User: The target is a virulence factor from Francisella tularensis.

Target sequence: GSHMETKGVYLPKYSAELPPTDPSQVRVYNLQYQSDTQGNIGQVRTSTHVSNEKDFQKLCDKNLKEAIKLAAQHGAHEIKYICLYPEGQINELSSVQLRGYAFRD

Starting nanobody, numbered sequentially: QVQLAETGGGLVQPGGARTLSCAASESISSFFLMGWYRQAPGKPRELVAEIFSNGRKNYGDSLKGRFTISRDNAANTVNLQMNNLAPEDTALYYCNAVKLGRWKNILYWGQGTQVTVSS

Predicted starting complex, target first:
Amino acid sequence: GSHMETKGVYLPKYSAELPPTDPSQVRVYNLQYQSDTQGNIGQVRTSTHVSNEKDFQKLCDKNLKEAIKLAAQHGAHEIKYICLYPEGQINELSSVQLRGYAFRD
Amino acid sequence: QVQLAETGGGLVQPGGARTLSCAASESISSFFLMGWYRQAPGKPRELVAEIFSNGRKNYGDSLKGRFTISRDNAANTVNLQMNNLAPEDTALYYCNAVKLGRWKNILYWGQGTQVTVSS
């Protein structure tokens, strides 16, 4: 099995269920450049263990793919995200994390 | 290397209030995002509150209204005011901070401060 499995959770801002959207149509923005999160319908948190992969961008891409899927499942048309790398010495318990904010048109 | 230190934990009675503070080894204005998470025994770590450098705040869904996050630039701390505490708020509370970098953004964690709400 893969050591780079990505785990994720969705944290809804409101209790109402929203119809899912198509993950391939979700607009994606990096939170570094577009940090206004007002009006989000919820948040996505994903995590991918570093294991043998130390390419930050590759781990971020795995997180983002799962985050887009989760956001779409909960009705998002847009996600703003930021990937986070652990500080200090890296070991098998370390993870690259993504924090995402989901939006609906 | 960034150091974060939480203070303000301890034992509190139900219905009580408590302020947690997170001091940073460098200016809190240097962080893109700072926040508070908590972890109760046997549960995953969950978001309590976060504050962006532009002043935007987000709260965990069940916590909004009882908890308030704020920055104190003079004290160089990010504070969590907790009101009307209940036994389900018992947890180890962690400060964290995100610093932007050219090649990677770094997430820093504090060691945590225990808040125990007992009847």

Expert: All structures and binding effects here are computed, not measured, and may be mistaken.

User: Binder Glu50 hydrogen-bonds to target Tyr101, and Phe52 rests on target Leu31, both from CDR2. Do aspartate in place of Glu50 and tyrosine in place of Phe52 improve binding?

Expert: Yes, in the prediction, and this becomes the baseline. The pose shifts: Asp50 forms a salt bridge with target Arg45, while Tyr52 hydrogen-bonds to target Gln43 and Tyr101. An acid and a hydroxyl probably suit this polar patch.

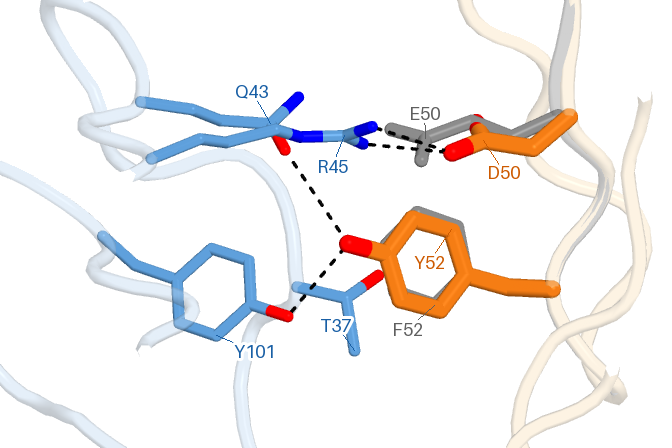
Asp50 and Tyr52 near target Gln43, Arg45 and Tyr101, with the old binder overlaid on the new pose (old side chains gray, new orange, target blue). The close-ups each come from a single predicted structure, whose polar contacts are dashed; the discussion ignores those that don't recur across predictions.

User: In CDR3, Asn105 and Leu107 pair with target Tyr85 backbone to backbone. With tryptophan in place of Asn105 and methionine in place of Leu107, do we lose affinity?

Expert: Yes, predicted affinity falls sharply, and no reliable pose emerges. Tryptophan may crowd that pairing and cannot reproduce asparagine's hydrogen bond to the target's Cys83 backbone.

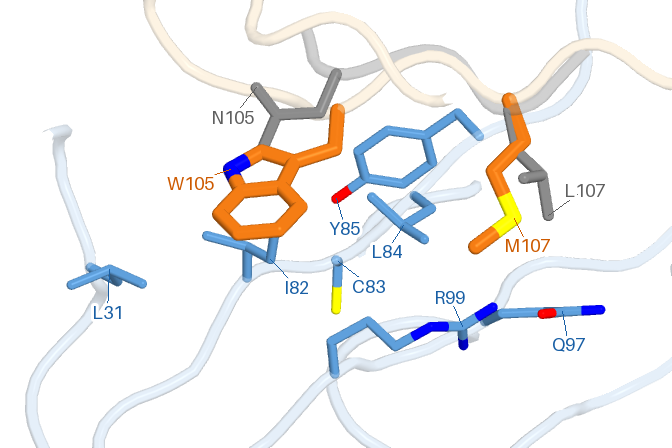
Trp105 and Met107 overlaid on the earlier pose, near target Cys83, Leu84 and Tyr85.

User: Phe32 in CDR1 touches target Thr37 and Ile82, Val98 touches target Leu84, and Arg102 grazes target Tyr33. Is a variant with tyrosine in place of Phe32 and alanine in place of both Val98 and Arg102 worth synthesizing for tighter binding?

Expert: Likely yes: predicted binding improves, making this the baseline. Tyr32 adds a hydrogen bond to target Tyr101, Ala98 retains its contact, and Ala102's backbone bonds to target Tyr33. The new polar links may help, though no replacement is isolated.

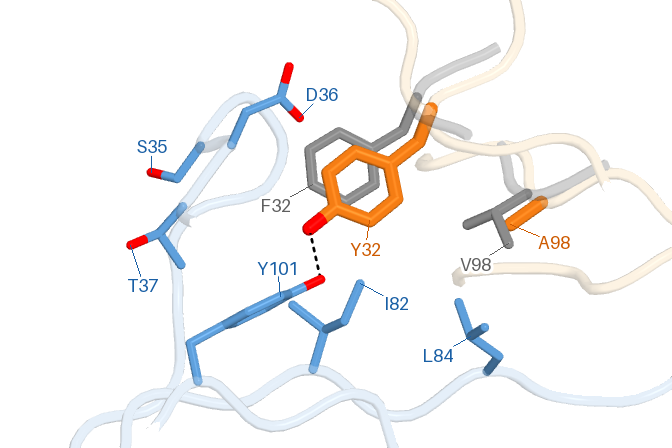
Tyr32 and Ala98 near target Ile82, Leu84 and Tyr101.

User: Arg56 bonds to the target's Thr37 backbone, Trp103 has no lasting contact, and Lys104 lies against target Tyr85. With glycine in place of Arg56, glutamate in place of Trp103 and proline in place of Lys104, is the complex more or less stable?

Expert: Much less stable, as modelled. Gly56 and Glu103 make no lasting contact. Pro104 still meets target Tyr85 but may distort the loop, since neighboring Asn105 loses target Cys83 and Leu84.

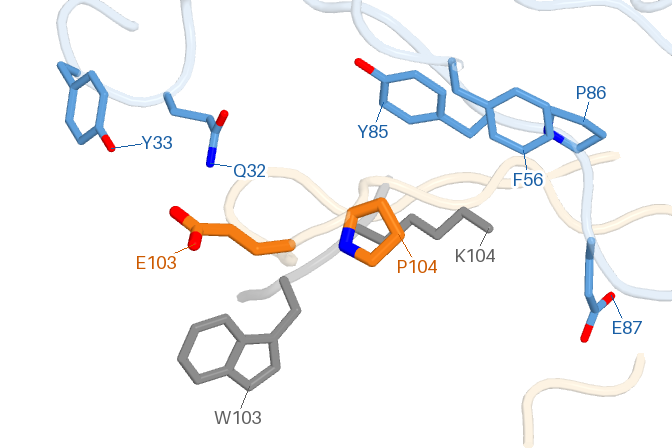
Pro104 and Glu103 near target Tyr85 and Glu87.

User: Tyr32, Asp50 and Arg56 hold target Tyr101, Arg45 and Thr37 respectively, while Ser53 is free. Will phenylalanine in place of Tyr32, glutamate in place of Asp50, and tyrosine in place of both Ser53 and Arg56 bind worse?

Expert: Yes, far worse by prediction. Phe32 moves to target Leu31 and Tyr33, Glu50 to target Arg99, and Tyr56 to target Tyr101. Tyr53 gains bonds to the target backbone, apparently too little to offset the rearrangement.

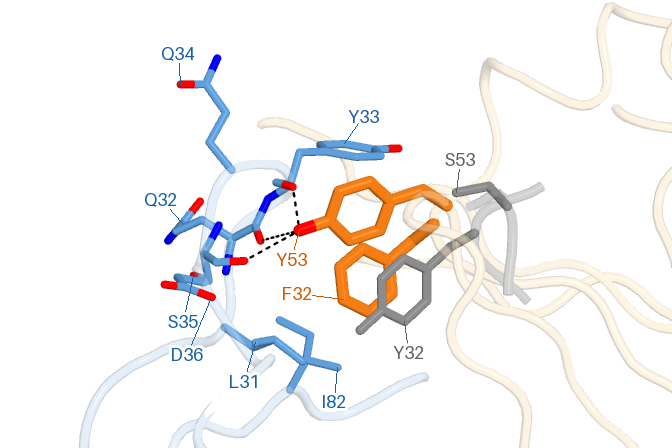
Phe32 and Tyr53 near target Leu31, Tyr33 and Ser35.

User: Tyr32 bonds to target Tyr101, Leu33 brushes target Arg99, and Tyr108 touches target Glu87. Do leucine in place of Tyr32, phenylalanine in place of Leu33 and serine in place of Tyr108 improve binding?

Expert: No, the prediction is roughly neutral, so the baseline stays. Leu32 touches only target Gln34 and Ser108 lets go, but Phe33 packs against target Leu84 and Arg99. Gains and losses may cancel.

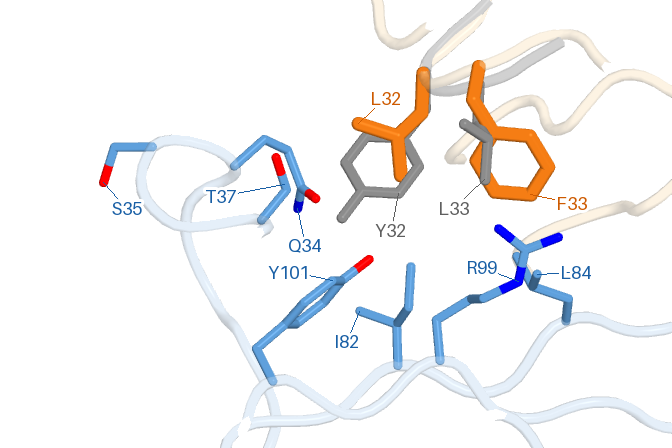
Leu32 and Phe33 near target Gln34, Leu84 and Arg99.

User: Tyr32 and Tyr52 bond to target Tyr101, Asn105 to target Cys83, and Tyr108 meets target Glu87. With threonine in place of Tyr32, phenylalanine in place of Tyr52, aspartate in place of Asn105 and isoleucine in place of Tyr108, do we lose affinity?

Expert: Yes, predicted affinity drops steeply, with no dependable pose. Removing both tyrosine hydroxyls that hold target Tyr101 is one plausible cause.

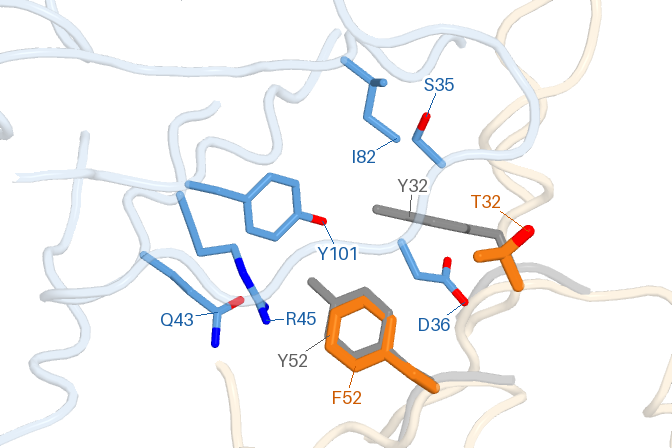
Phe52 and Thr32 overlaid on the earlier pose, near target Gln43, Ile82 and Tyr101.

User: Asp50 pairs with target Arg45, Tyr52 bonds to target Gln43 and Tyr101, and Leu100 skims target Ile82. Is arginine in place of both Asp50 and Tyr52, with methionine in place of Leu100, worth synthesizing?

Expert: No, it is predicted to bind far worse, and its placement is uncertain. Two added positive charges near target Arg45 and Arg99 would probably be repelled.

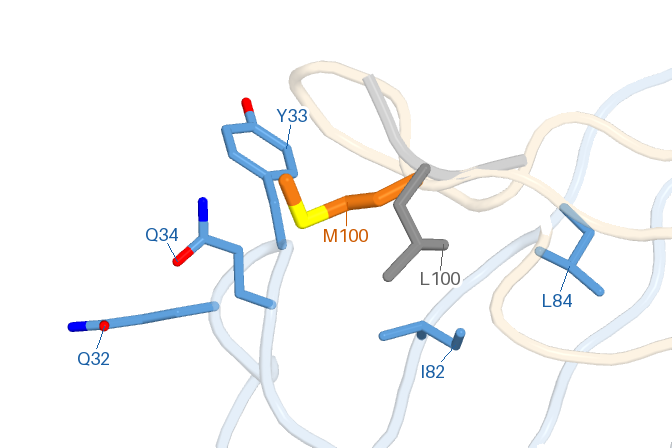
Met100 overlaid on the earlier pose, near target Gln34, Ile82 and Leu84.

User: Arg56 holds target Thr37, Asn58 bonds to target Gln43, and Leu107 touches target Leu84 and Gln97. How stable is the complex with leucine in place of Arg56, histidine in place of Asn58 and tyrosine in place of Leu107?

Expert: Much less stable, the prediction says, with no convincing pose. Leucine's side chain cannot hydrogen-bond and tyrosine may be too bulky, but the cause is unresolved.

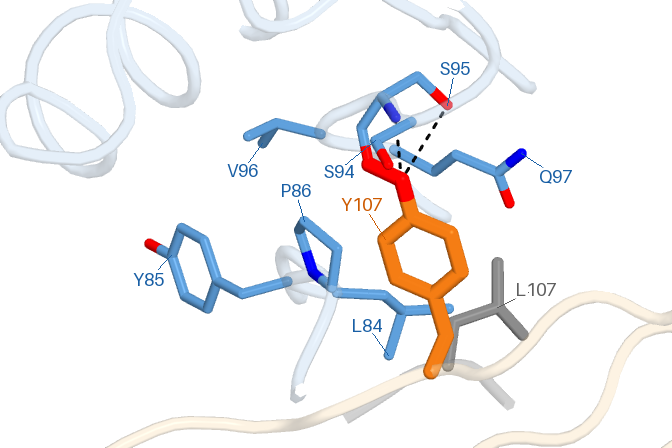
Tyr107 near target Leu84, Tyr85 and Gln97.

User: Leu33 brushes target Arg99, Ser53 is free, Arg56 meets target Thr37 and Gln38, and Ile106 touches target Glu87. Will phenylalanine in place of Leu33, tyrosine in place of Ser53, lysine in place of Arg56 and valine in place of Ile106 bind worse?

Expert: No, better by prediction, and this becomes the baseline. Phe33 covers target Leu84 and Arg99, and Tyr53 covers target Gln34 and Thr37. Lys56 and Val106 retain target Gln38 and Glu87, while Asp50 and Tyr52 gain target Arg99. The rings plausibly fill spare space, though neither guaranteed improvement earlier.

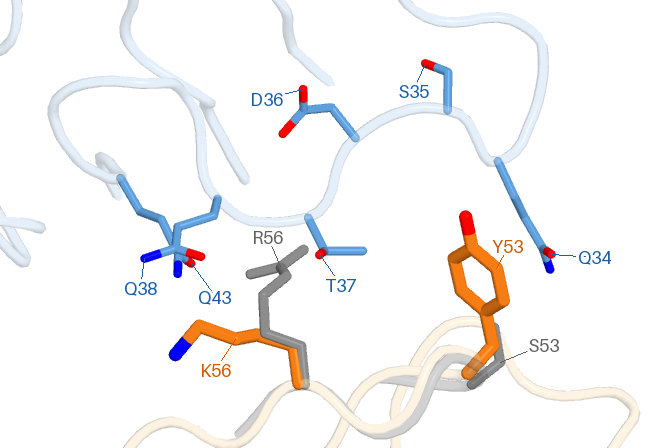
Lys56 and Tyr53 near target Gln34, Thr37 and Gln38.

User: Asn54 bonds to target Thr37, and Lys104 touches target Tyr85. Do serine in place of Asn54 and isoleucine in place of Lys104 improve binding?

Expert: No, predicted binding is about equal, and the baseline stays. Ser54 only grazes target Asp36, though other binder residues gain bonds to the nearby target backbone. Ile104 keeps target Tyr85, suggesting this contact needs no charge.

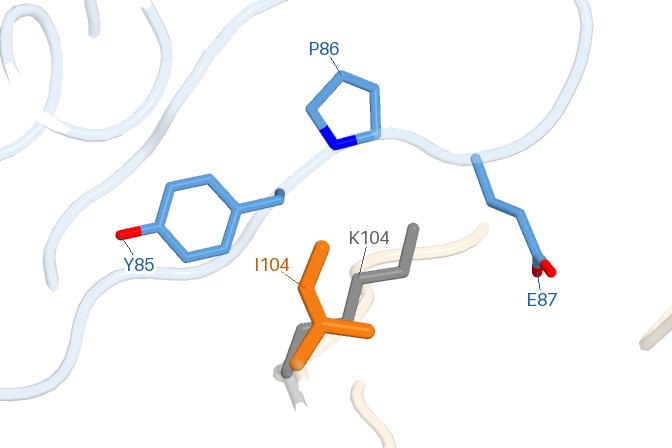
Ile104 near target Tyr85 and Glu87.

User: Phe33 covers target Leu84 and Arg99, Tyr52 bonds to target Arg99 and Tyr101, and Tyr108 to target Glu87. With tyrosine in place of Phe33 and isoleucine in place of both Tyr52 and Tyr108, do we lose affinity?

Expert: Yes, heavily in the prediction, and no pose is trustworthy. Isoleucine offers neither ring nor hydroxyl, which probably matters more at 52, since a variant with Ser108 held up.

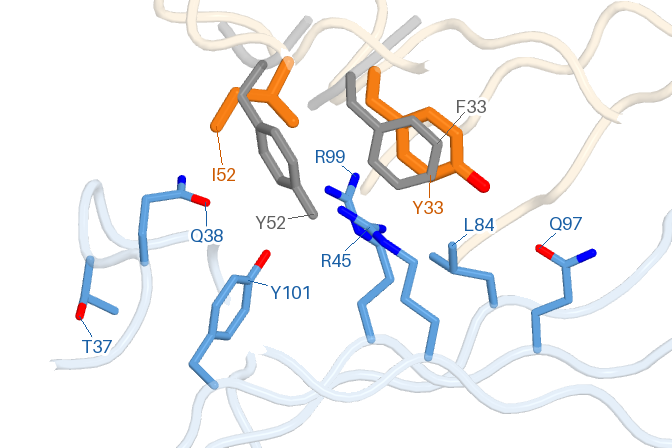
Ile52 and Tyr33 near target Leu84, Arg99 and Tyr101.

User: Tyr32 and Tyr53 lie against target Gln34, Leu100 against target Ile82, and Val106 against target Glu87. Is a variant with valine in place of Tyr32, leucine in place of both Tyr53 and Val106, and lysine in place of Leu100 worth synthesizing?

Expert: No, expected binding is far weaker. Val32 and Leu53 lose touch, perhaps for lack of reach. Lys100 turns to target Tyr33, while Leu106 keeps its contact.

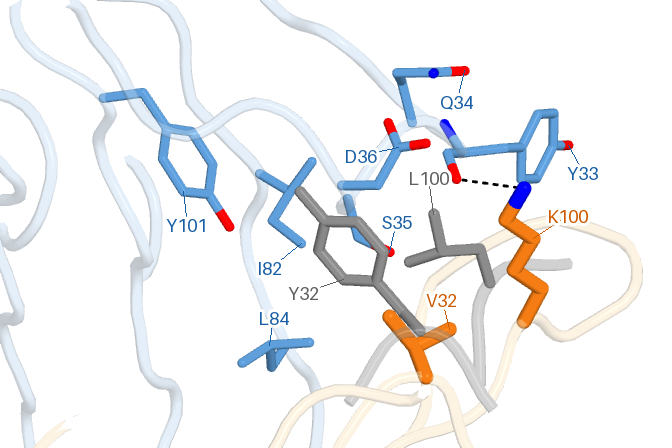
Val32 and Lys100 near target Tyr33, Gln34 and Ile82.

User: Tyr52, Asn105 and Tyr108 hydrogen-bond to target Tyr101, Cys83 and Glu87 respectively. How stable is the complex with isoleucine in place of Tyr52, aspartate in place of Asn105 and asparagine in place of Tyr108?

Expert: Far less stable as computed, with no settled pose. Besides the lost rings, aspartate may put charge against target Ile82 and Leu84 while removing a hydrogen-bond donor.

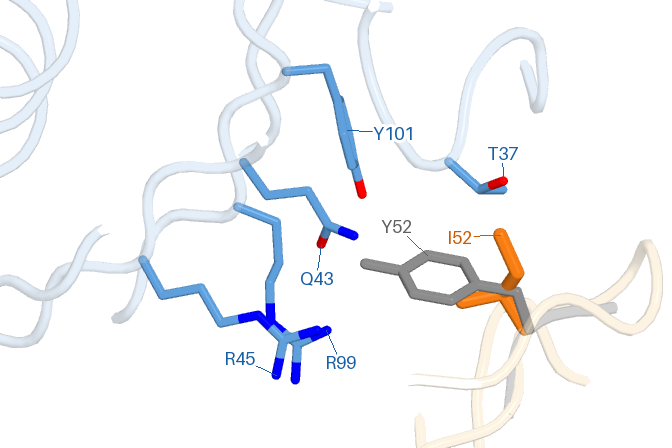
Ile52 overlaid on the earlier pose, near target Arg99 and Tyr101.

User: Asn54 bonds to target Thr37, and Asn105 to the target's Cys83 backbone. Will histidine in place of Asn54 and isoleucine in place of Asn105 bind worse?

Expert: Yes, far worse in the prediction. Both bonds disappear, although Ile105 keeps its packing and its backbone pairing with target Tyr85. Hydrophobic contact alone seems insufficient, though His54 may share the blame.

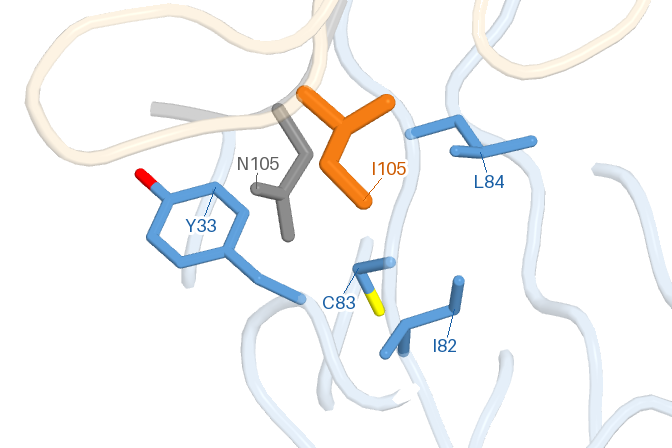
Ile105 near target Ile82, Cys83 and Leu84.

User: Tyr32, Phe33, Asn58 and Lys104 contact target Tyr101, Arg99, Gln43 and Tyr85 respectively. With phenylalanine in place of Tyr32, arginine in place of both Phe33 and Lys104, and aspartate in place of Asn58, do we lose affinity?

Expert: Yes, predicted affinity falls greatly, leaving the pose undetermined. Phe32 lacks the hydroxyl, and Arg33 may repel target Arg99.

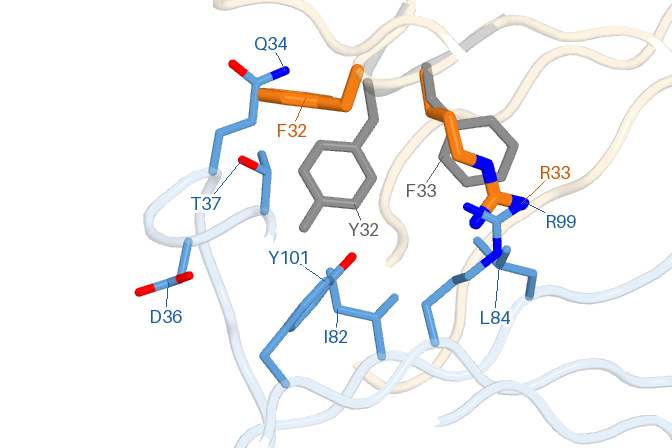
Phe32 and Arg33 overlaid on the earlier pose, near target Leu84, Arg99 and Tyr101.

User: Phe33 and Tyr52 contact target Arg99, and Asn54 bonds to target Thr37. Is a variant with leucine in place of Phe33, serine in place of Tyr52 and isoleucine in place of Asn54 worth synthesizing?

Expert: No, modelled binding is much poorer, without a credible pose. Leu33 served in earlier baselines, so serine's short reach or isoleucine's nonpolar side chain is the likelier cause.

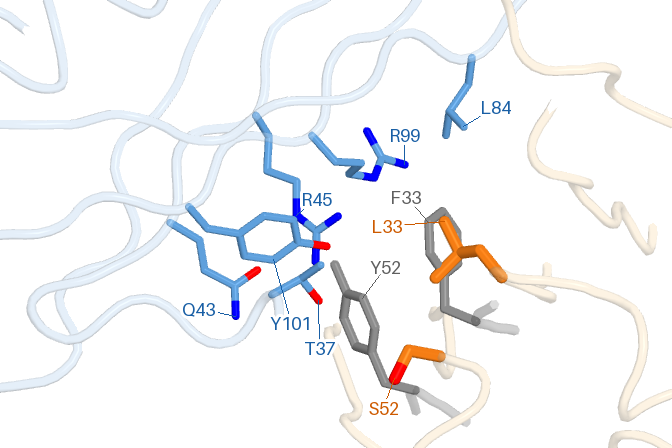
Ser52 and Leu33 near target Leu84, Arg99 and Tyr101.

User: Which design is best, and what does this target want?

Expert: The baseline completed by Phe33, Tyr53, Lys56 and Val106 has a confidently modelled interface and is predicted to bind far better than the start.

Final sequence: QVQLAETGGGLVQPGGARTLSCAASESISSFYFMGWYRQAPGKPRELVADIYYNGKKNYGDSLKGRFTISRDNAANTVNLQMNNLAPEDTALYYCNAAKLGAWKNVLYWGQGTQVTVSS

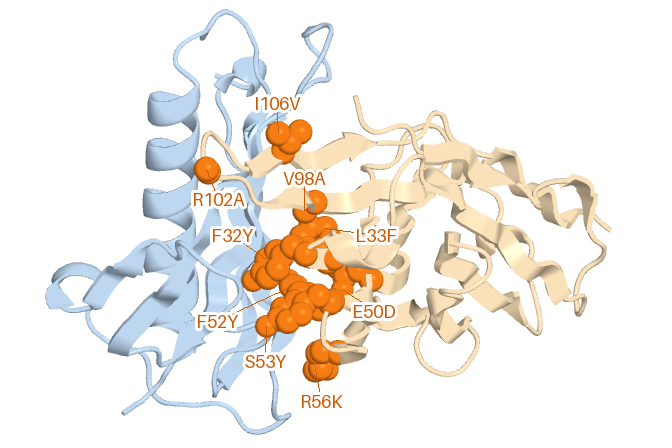
The final complex, with target pale blue, binder pale orange and changed side chains as orange spheres.

The predictions favor binder Asp50 facing target Arg45 and Arg99, and Tyr52 bonding to target Arg99 and Tyr101. They also favor CDR3 pairing with the target's Tyr85 backbone through positions 105 and 107, with Asn105 bonding to target Cys83. Every variant replacing Tyr52 or Asn105 fares far worse, though always alongside other changes.

Around that core, the predictions favor rings at binder positions 32, 33 and 53, a small polar residue at 54, and lysine or arginine at 56. Positions 32, 104 and 108 show some tolerance. They argue against positive charge facing the target's arginines, proline at 104, and bulk or charge at 105.